# A helical minibinder on bacterial single-stranded DNA-binding protein

The starting design is a 79-residue minibinder that lays its second and third helices across the strands and an adjoining loop of a bacterial single-stranded DNA-binding protein. All structures and effects on binding described here are computational predictions, not measurements.

Target: MRGVNKVILVGSLGANPQSKNFPNGGSYAQFSIATSERWQDQRSGEWRENTEWHRIVAYGRLGEIALQYLTKGAKVYIEGSLHTRKWTDEKRIERYVTEVKVIQMQRLDTQPIANPV

Starting design: GPPPPSPAAARRRRAVQADPELRALRAEALRLFLDVLDNGSPERILRYARMYVRAIREYQRGSPRVRAMIERFIREIRQ

This is the structural model for those sequences.
């Protein structure tokens, strides 16, 4: 059975994107996006908030655009897919991390350039 | 990379992007959308982010449909 692997995120960057290297050469962009939920506690009347951080990876031209145009605090729209990779930490323990691989992204908090890159 | 646009497509893109009324509509759409990003429910944010992104991409392409798309966006987001 085929399935659907689709993620849609609207959120804000926590820091500038970083360029990362593949083991065999080449590079990609990595950054994190915060999404927040707010609600009012019905008993106390206080506003509460929960923030979730999403690790984003952008390859190829999308990575180049992210490194050039995205900065801390930017509001972005992301469409992508979940991808889990294995890595080995400094203690030689294998770890798994789930990332959102970008298929489409758009910065939301600026006017688009008339001649886009 | 992608092929260069045809001469006709390049002319349409320039005309769309030079139109001061369309630029004003886009500025209004951005203002309204930023308010939704700050104050809207998750459902409103998702709906209008997707509409906004589609309109921006048509603007970048110089599509003749972009004015109608932006006007619809403004009308619906104000409801």
């Amino acid at each position: 059975m085929r399935g659907v692997n689709k993620v849609i995120l609207v959120g804000s960057l926590g820091a500038n994107p970083q360029s990362k290297n593949f083991p065999n050469g080449g590079s990609y962009a990595q950054f994190s996006i915060a999404t927040s939920e707010r609600w009012q506690d019905q008993r106390s009347g206080e506003w509460r908030e929960n923030t979730e951080w999403h690790r984003i990876v952008a390859y190829g031209r999308l990575g180049e655009i992210a490194l050039q145009y995205l900065t801390k605090g930017a509001k972005v729209y992301i469409e992508g897919s979940l991808h889990t990779r294995k890595w080995t930490d400094e203690k030689r323990i294998e770890r798994y991390v789930t990332e959102v691989k970008v298929i489409q992204m758009q910065r939301l908090d600026t006017q688009p350039i008339a001649n886009p890159v | 990379g992608p092929p260069p646009p045809s001469p006709a497509a390049a002319r349409r893109r320039r005309a769309v992007q030079a139109d001061p009324e369309l630029r004003a509509l886009r500025a209004e759409a951005l203002r309204l959308f930023l308010d939704v990003l700050d104050n809207g429910s998750p459902e409103r944010i998702l709906r209008y982010a997707r509409m906004y992104v589609r309109a921006i991409r048509e603007y970048q392409r110089g599509s003749p449909r972009v004015r109608a798309m932006i006007e619809r966006f403004i009308r619906e987001i104000r409801q």

In helix 3, I45 and L46 cover target V10 and I8, while A49, R50 and V53 gather around target Y77. Helix 2 follows the loop from target L108 to P112. Throughout, residues not marked as the target's belong to the binder.

## Two helices across the strands

Round 1 introduces R26P and R57F, and the modelled interaction gets much weaker. The arginines had hydrogen-bonded to target Q111 and the target M105 backbone, respectively, and the variant cannot be placed reliably. Proline may distort helix 2, and phenylalanine's ring cannot replace a hydrogen-bond donor.

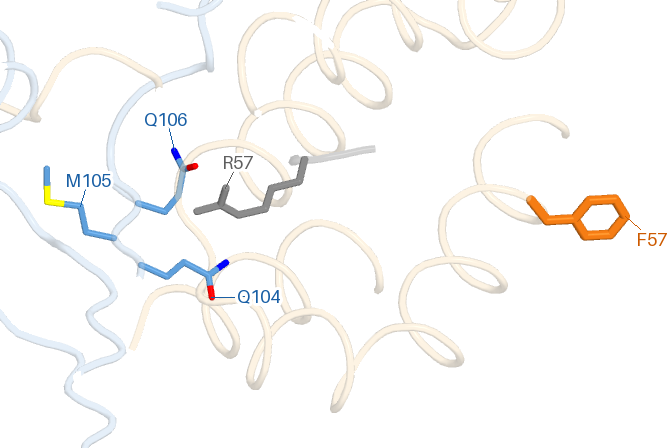
R57F, overlaid on the parent's pose near target Q104, M105 and Q106, with the old side chain gray, the new orange and target residues blue. Here and below, any dashes link polar atoms that lie close in one sampled model; the text goes by what most predictions agree on, which may be fewer bonds.

In round 2, A27H with L46I is expected to hurt. H27 hydrogen-bonds to target Q111, but R26 loses its own bond there, suggesting competition for one partner. The branched I46 no longer holds target I8.

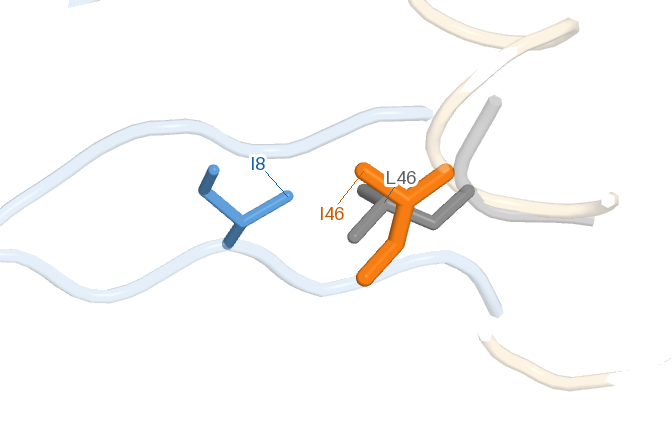
L46I beside target I8.

Round 3 pairs V53T with R57E and weakens the modelled interaction. T53 still meets target Y77 and Q106. E57 hydrogen-bonds to target Q104 but gives up the target M105 backbone, and the salt bridge from D38 to target K75 also disappears.

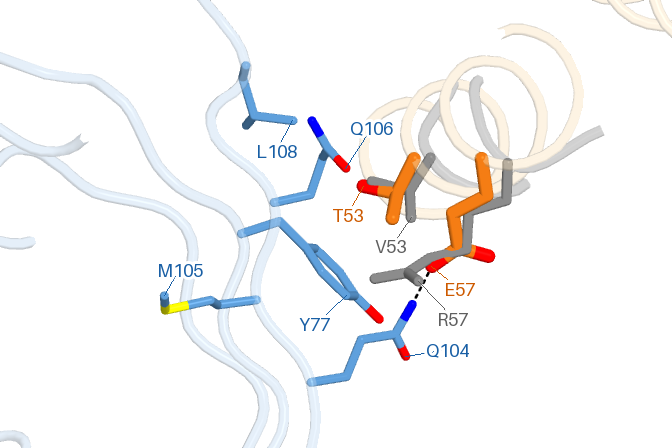
V53T and R57E near target Y77, Q104, M105 and Q106.

L34W and R57E, in round 4, are expected to hurt badly. L34 had rested on target D109, and R57 on target Q104 and M105. With no dependable pose for the variant, contacts cannot show whether bulk or charge reversal matters more.

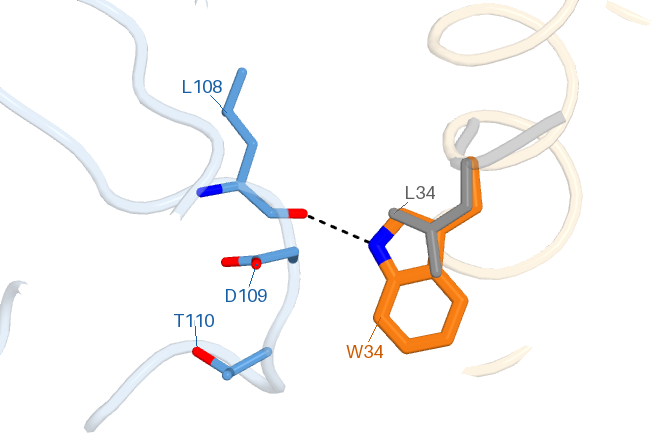
L34W near target L108, D109 and T110.

Round 5 makes L37V and L46T, and the modelled interaction weakens. V37 trades target K75 and L108 for target V10, while T46 lets go of target I8. The shorter side chains probably cover this largely nonpolar surface less well.

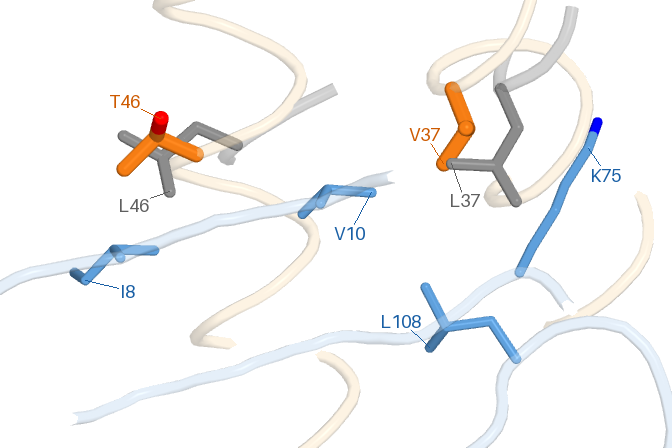
L37V and L46T with target I8, V10, K75 and L108.

## Along the target loop

With R26N and L30I in round 6, the modelled interaction gets much stronger, and this variant becomes the parent. N26 keeps the hydrogen bond to target Q111 but leaves target P112. Position 30 shifts from target T110 and Q111 to target D109 and T110, and R23 gains a backbone hydrogen bond with target Q111. The pair may seat the loop better, though neither mutation is tested alone.

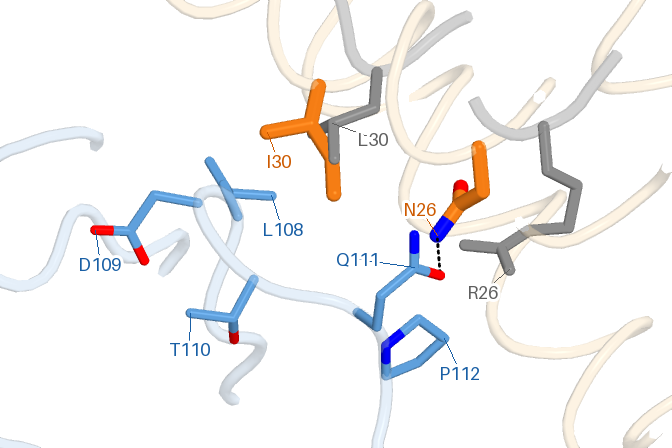
R26N and L30I along target L108 to P112.

Round 7 brings N26T and L34F, which are expected to hurt. The binder shifts: T26 lies against target I113, and F34 exchanges target K75 for target L108. Positions 23 and 26 both lose their hydrogen bonds to target Q111, and a restored salt bridge from D38 apparently does not compensate.

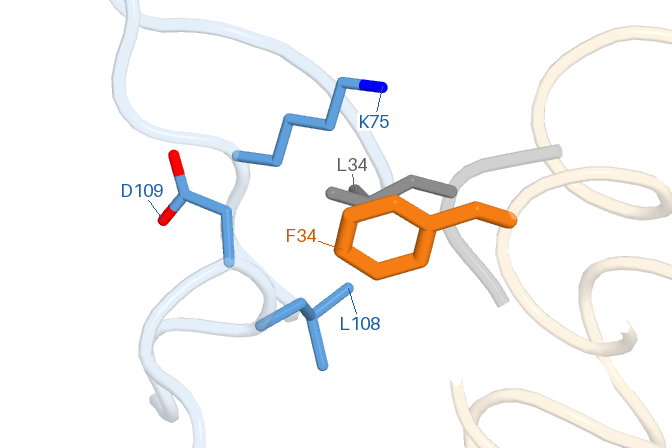
L34F among target K75, L108 and D109.

Y52L, alone in round 8, is expected to help and is carried forward. Tyrosine only grazes target L108, whereas leucine settles against it, and A49 now reaches target V10. Removing the large ring may let helix 3 sit closer.

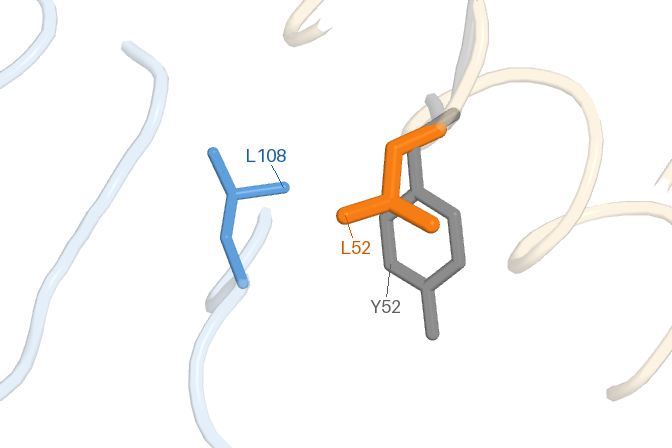
Y52L facing target L108.

Round 9 combines P2K and Y59K, leaving the modelled interaction about the same, so the parent stays. P2 had touched target V117 and Y59 target P112. Neither lysine finds a lasting partner, which suggests that both contacts are dispensable.

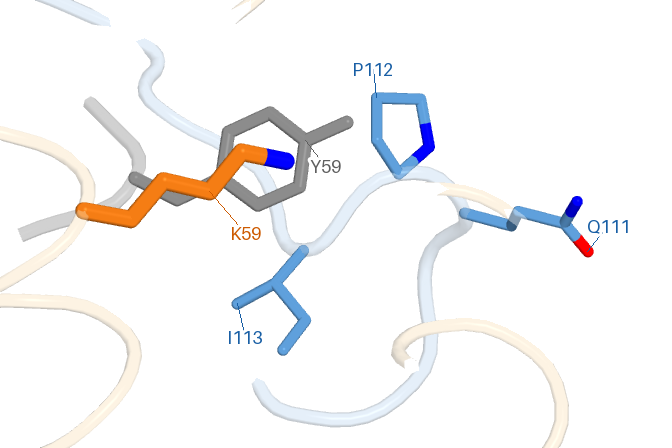
Y59K near target Q111, P112 and I113.

In round 10, Y59M is expected to make little difference and is not kept. Methionine rests on target P112 as tyrosine does, so that contact needs no aromatic ring.

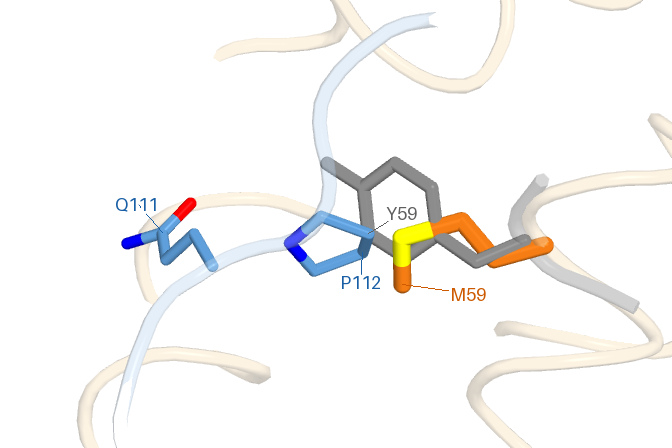
Y59M beside target Q111 and P112.

## The strand tyrosine and the loop proline

R50M in round 11 leaves the modelled interaction essentially unchanged, and arginine stays. In this parent R50 simply leans on target Y77. Methionine hardly reaches the ring, so that packing alone seems to contribute little.

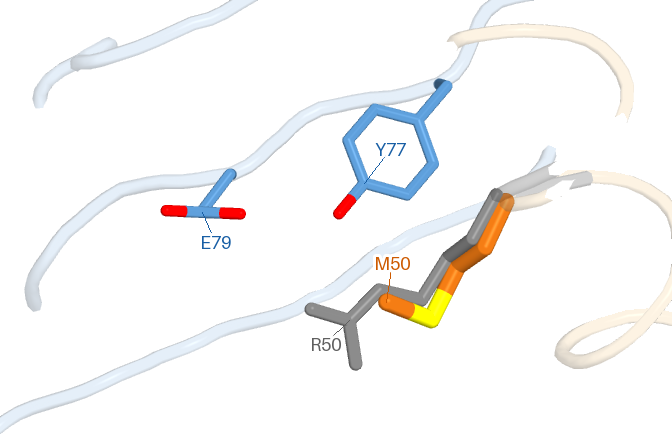
R50M near target Y77 and E79.

Round 12 introduces Q17E and N26F. The modelled interaction strengthens, and both enter the parent. In helix 1, E17 turns a glancing contact with target A114 into packing and a hydrogen bond to its backbone. F26 gives up the bond to target Q111 and lies against target P112, a pairing of aromatic ring and proline that is often favorable. Either mutation could supply the gain.

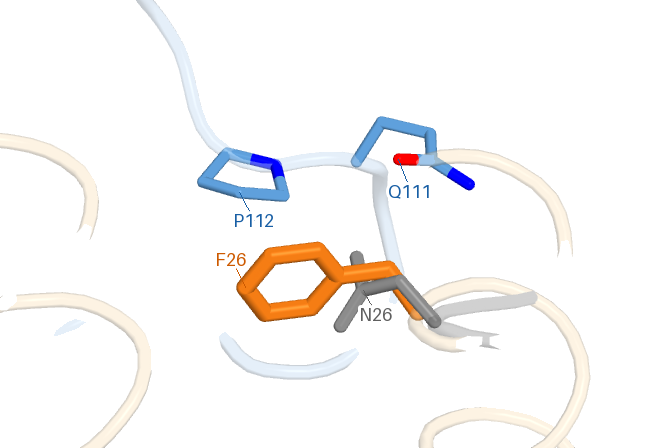
N26F with target Q111 and P112.

L34D and A49M, in round 13, are expected to hurt greatly. D34 forms a salt bridge with target K75 but loses leucine's packing there and on target D109, whose charge may repel it. M49 extends beyond target V10 onto target Y77. R50, which in this parent hydrogen-bonds to target Y77 and pairs with target E79, loses both partners, perhaps crowded out by methionine.

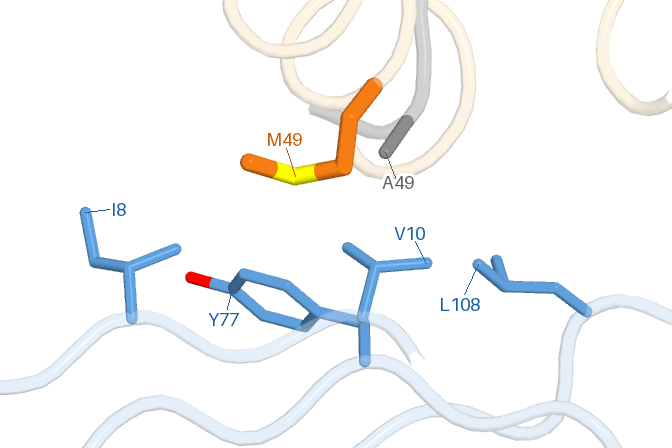
A49M among target I8, V10, Y77 and L108.

Round 14 tries Y59W, with no appreciable change in the modelled interaction. Tryptophan spreads from target P112 onto target I113 and A114, and Q60 bonds to the target I113 backbone. Extra contact at this edge appears to add little, and tyrosine stays.

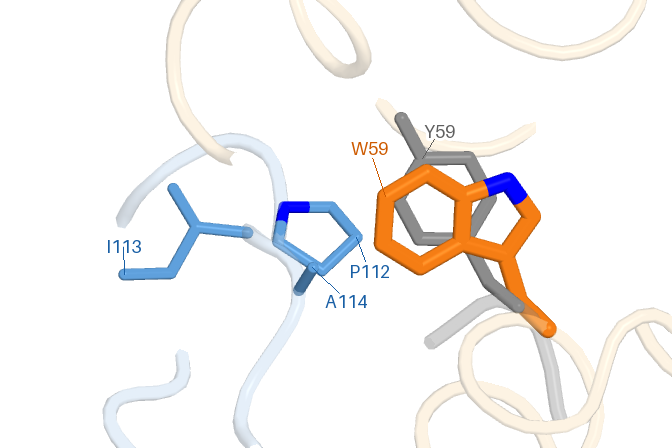
Y59W alongside target P112, I113 and A114.

After E17A and I56L in round 15, the modelled interaction is weaker. L56 meets target Q106 and P112 just as isoleucine does, while A17 cannot bond to the target A114 backbone. That missing bond is a plausible cause, although leucine's different shape may also matter.

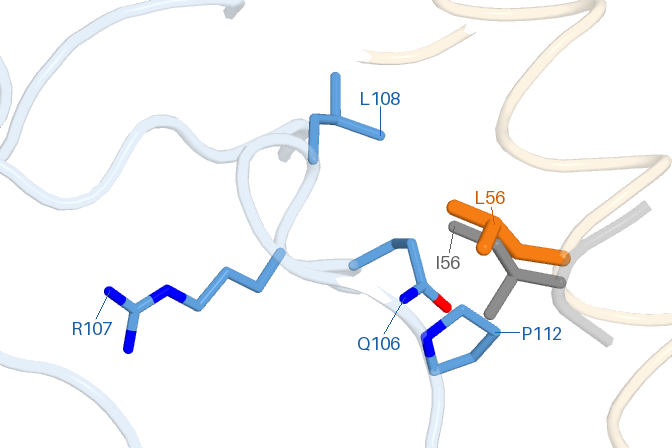
I56L near target Q106, L108 and P112.

## Around the loop leucine and the acidic residues

Round 16 makes I30V and R50L, a pair expected to hurt. The smaller V30 keeps target D109 but loses target T110. L50 still touches target Y77, yet can neither hydrogen-bond to it nor form the salt bridge with target E79.

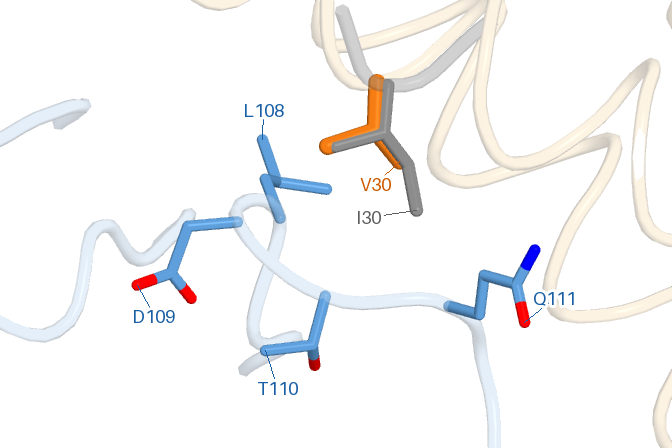
I30V along target L108 to Q111.

L52A in round 17 is expected to be roughly neutral and is not kept. Alanine only brushes target L108, where leucine sits against it. The benefit in round 8 may therefore owe more to removing tyrosine than to leucine's contact.

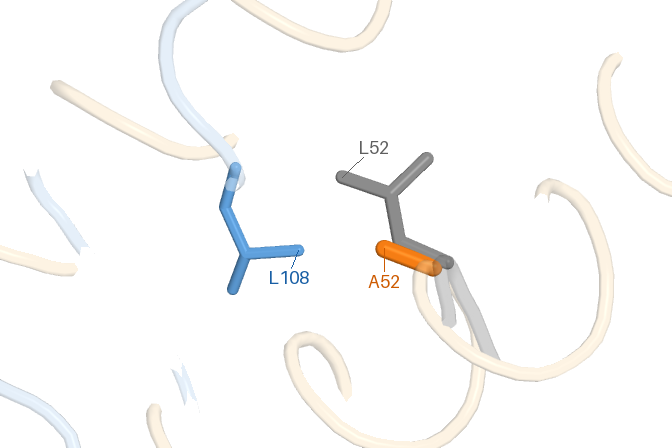
L52A facing target L108.

In round 18, A27L and R50M weaken the modelled interaction. L27 makes fuller contact with target Q111, while M50 stays on target Y77 but loses the hydrogen bond and the salt bridge to target E79. R50M was neutral in round 11, when arginine lacked those bonds, so its cost may depend on the parent. A27L could also be responsible.

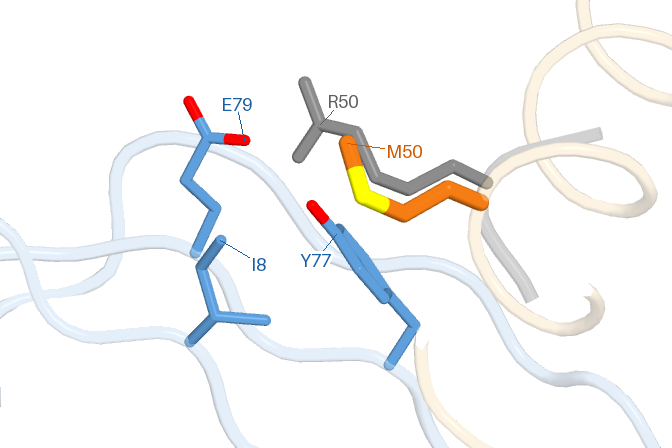
R50M with target I8, Y77 and E79.

Round 19 tests R23Q, and the modelled interaction holds about level, so the parent stays. The backbone hydrogen bond with target Q111 persists, suggesting that it does not depend on arginine's charge.

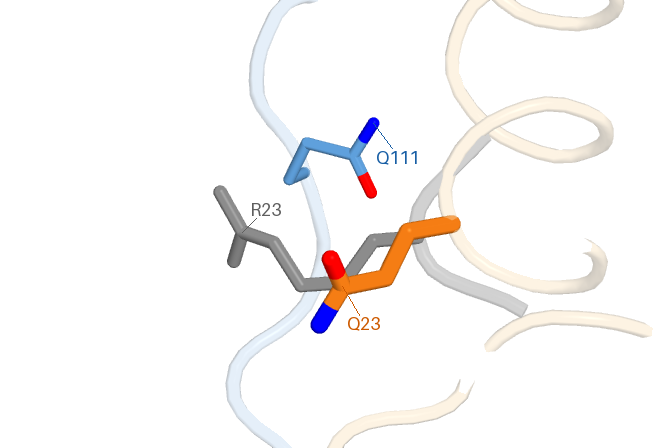
R23Q beside target Q111.

## The whole interface

The best design is the parent from round 12, carrying Q17E, R26F, L30I and Y52L. Its interface is confidently predicted, and its modelled interaction is much stronger than the starting design's.

Final design: GPPPPSPAAARRRRAVEADPELRALFAEAIRLFLDVLDNGSPERILRYARMLVRAIREYQRGSPRVRAMIERFIREIRQ

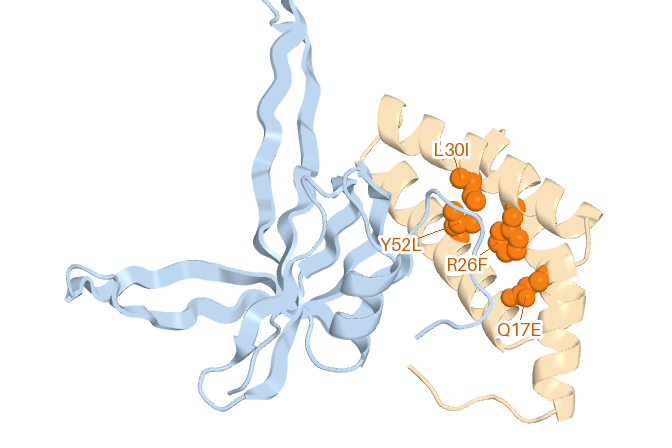
The final complex, with the target pale blue, the binder pale orange and side chains that differ from the start as orange spheres.

The predictions favor a largely hydrophobic face spanning the strands and loop. In helix 2, F26 meets target P112, I30 covers target D109 and T110, F33 meets target L108, and leucines 34 and 37 lie along target K75. In helix 3, I45 and a small A49 cover target V10, while V53 and I56 flank target Q106.

Polar side chains are favored where they have defined partners: glutamate at 17 for the target A114 backbone, arginine at 50 for target Y77 and E79, and arginine at 57 for the target M105 backbone. Position 52 does better with leucine or alanine than with tyrosine, position 23 accepts glutamine, and position 59 tolerates varied chemistry.

The predictions disfavor proline within helix 2, aromatic or acidic residues at 34, bulk at 49, and replacing L46 or R57. Those mutations all come in pairs, so each individual warning remains an inference.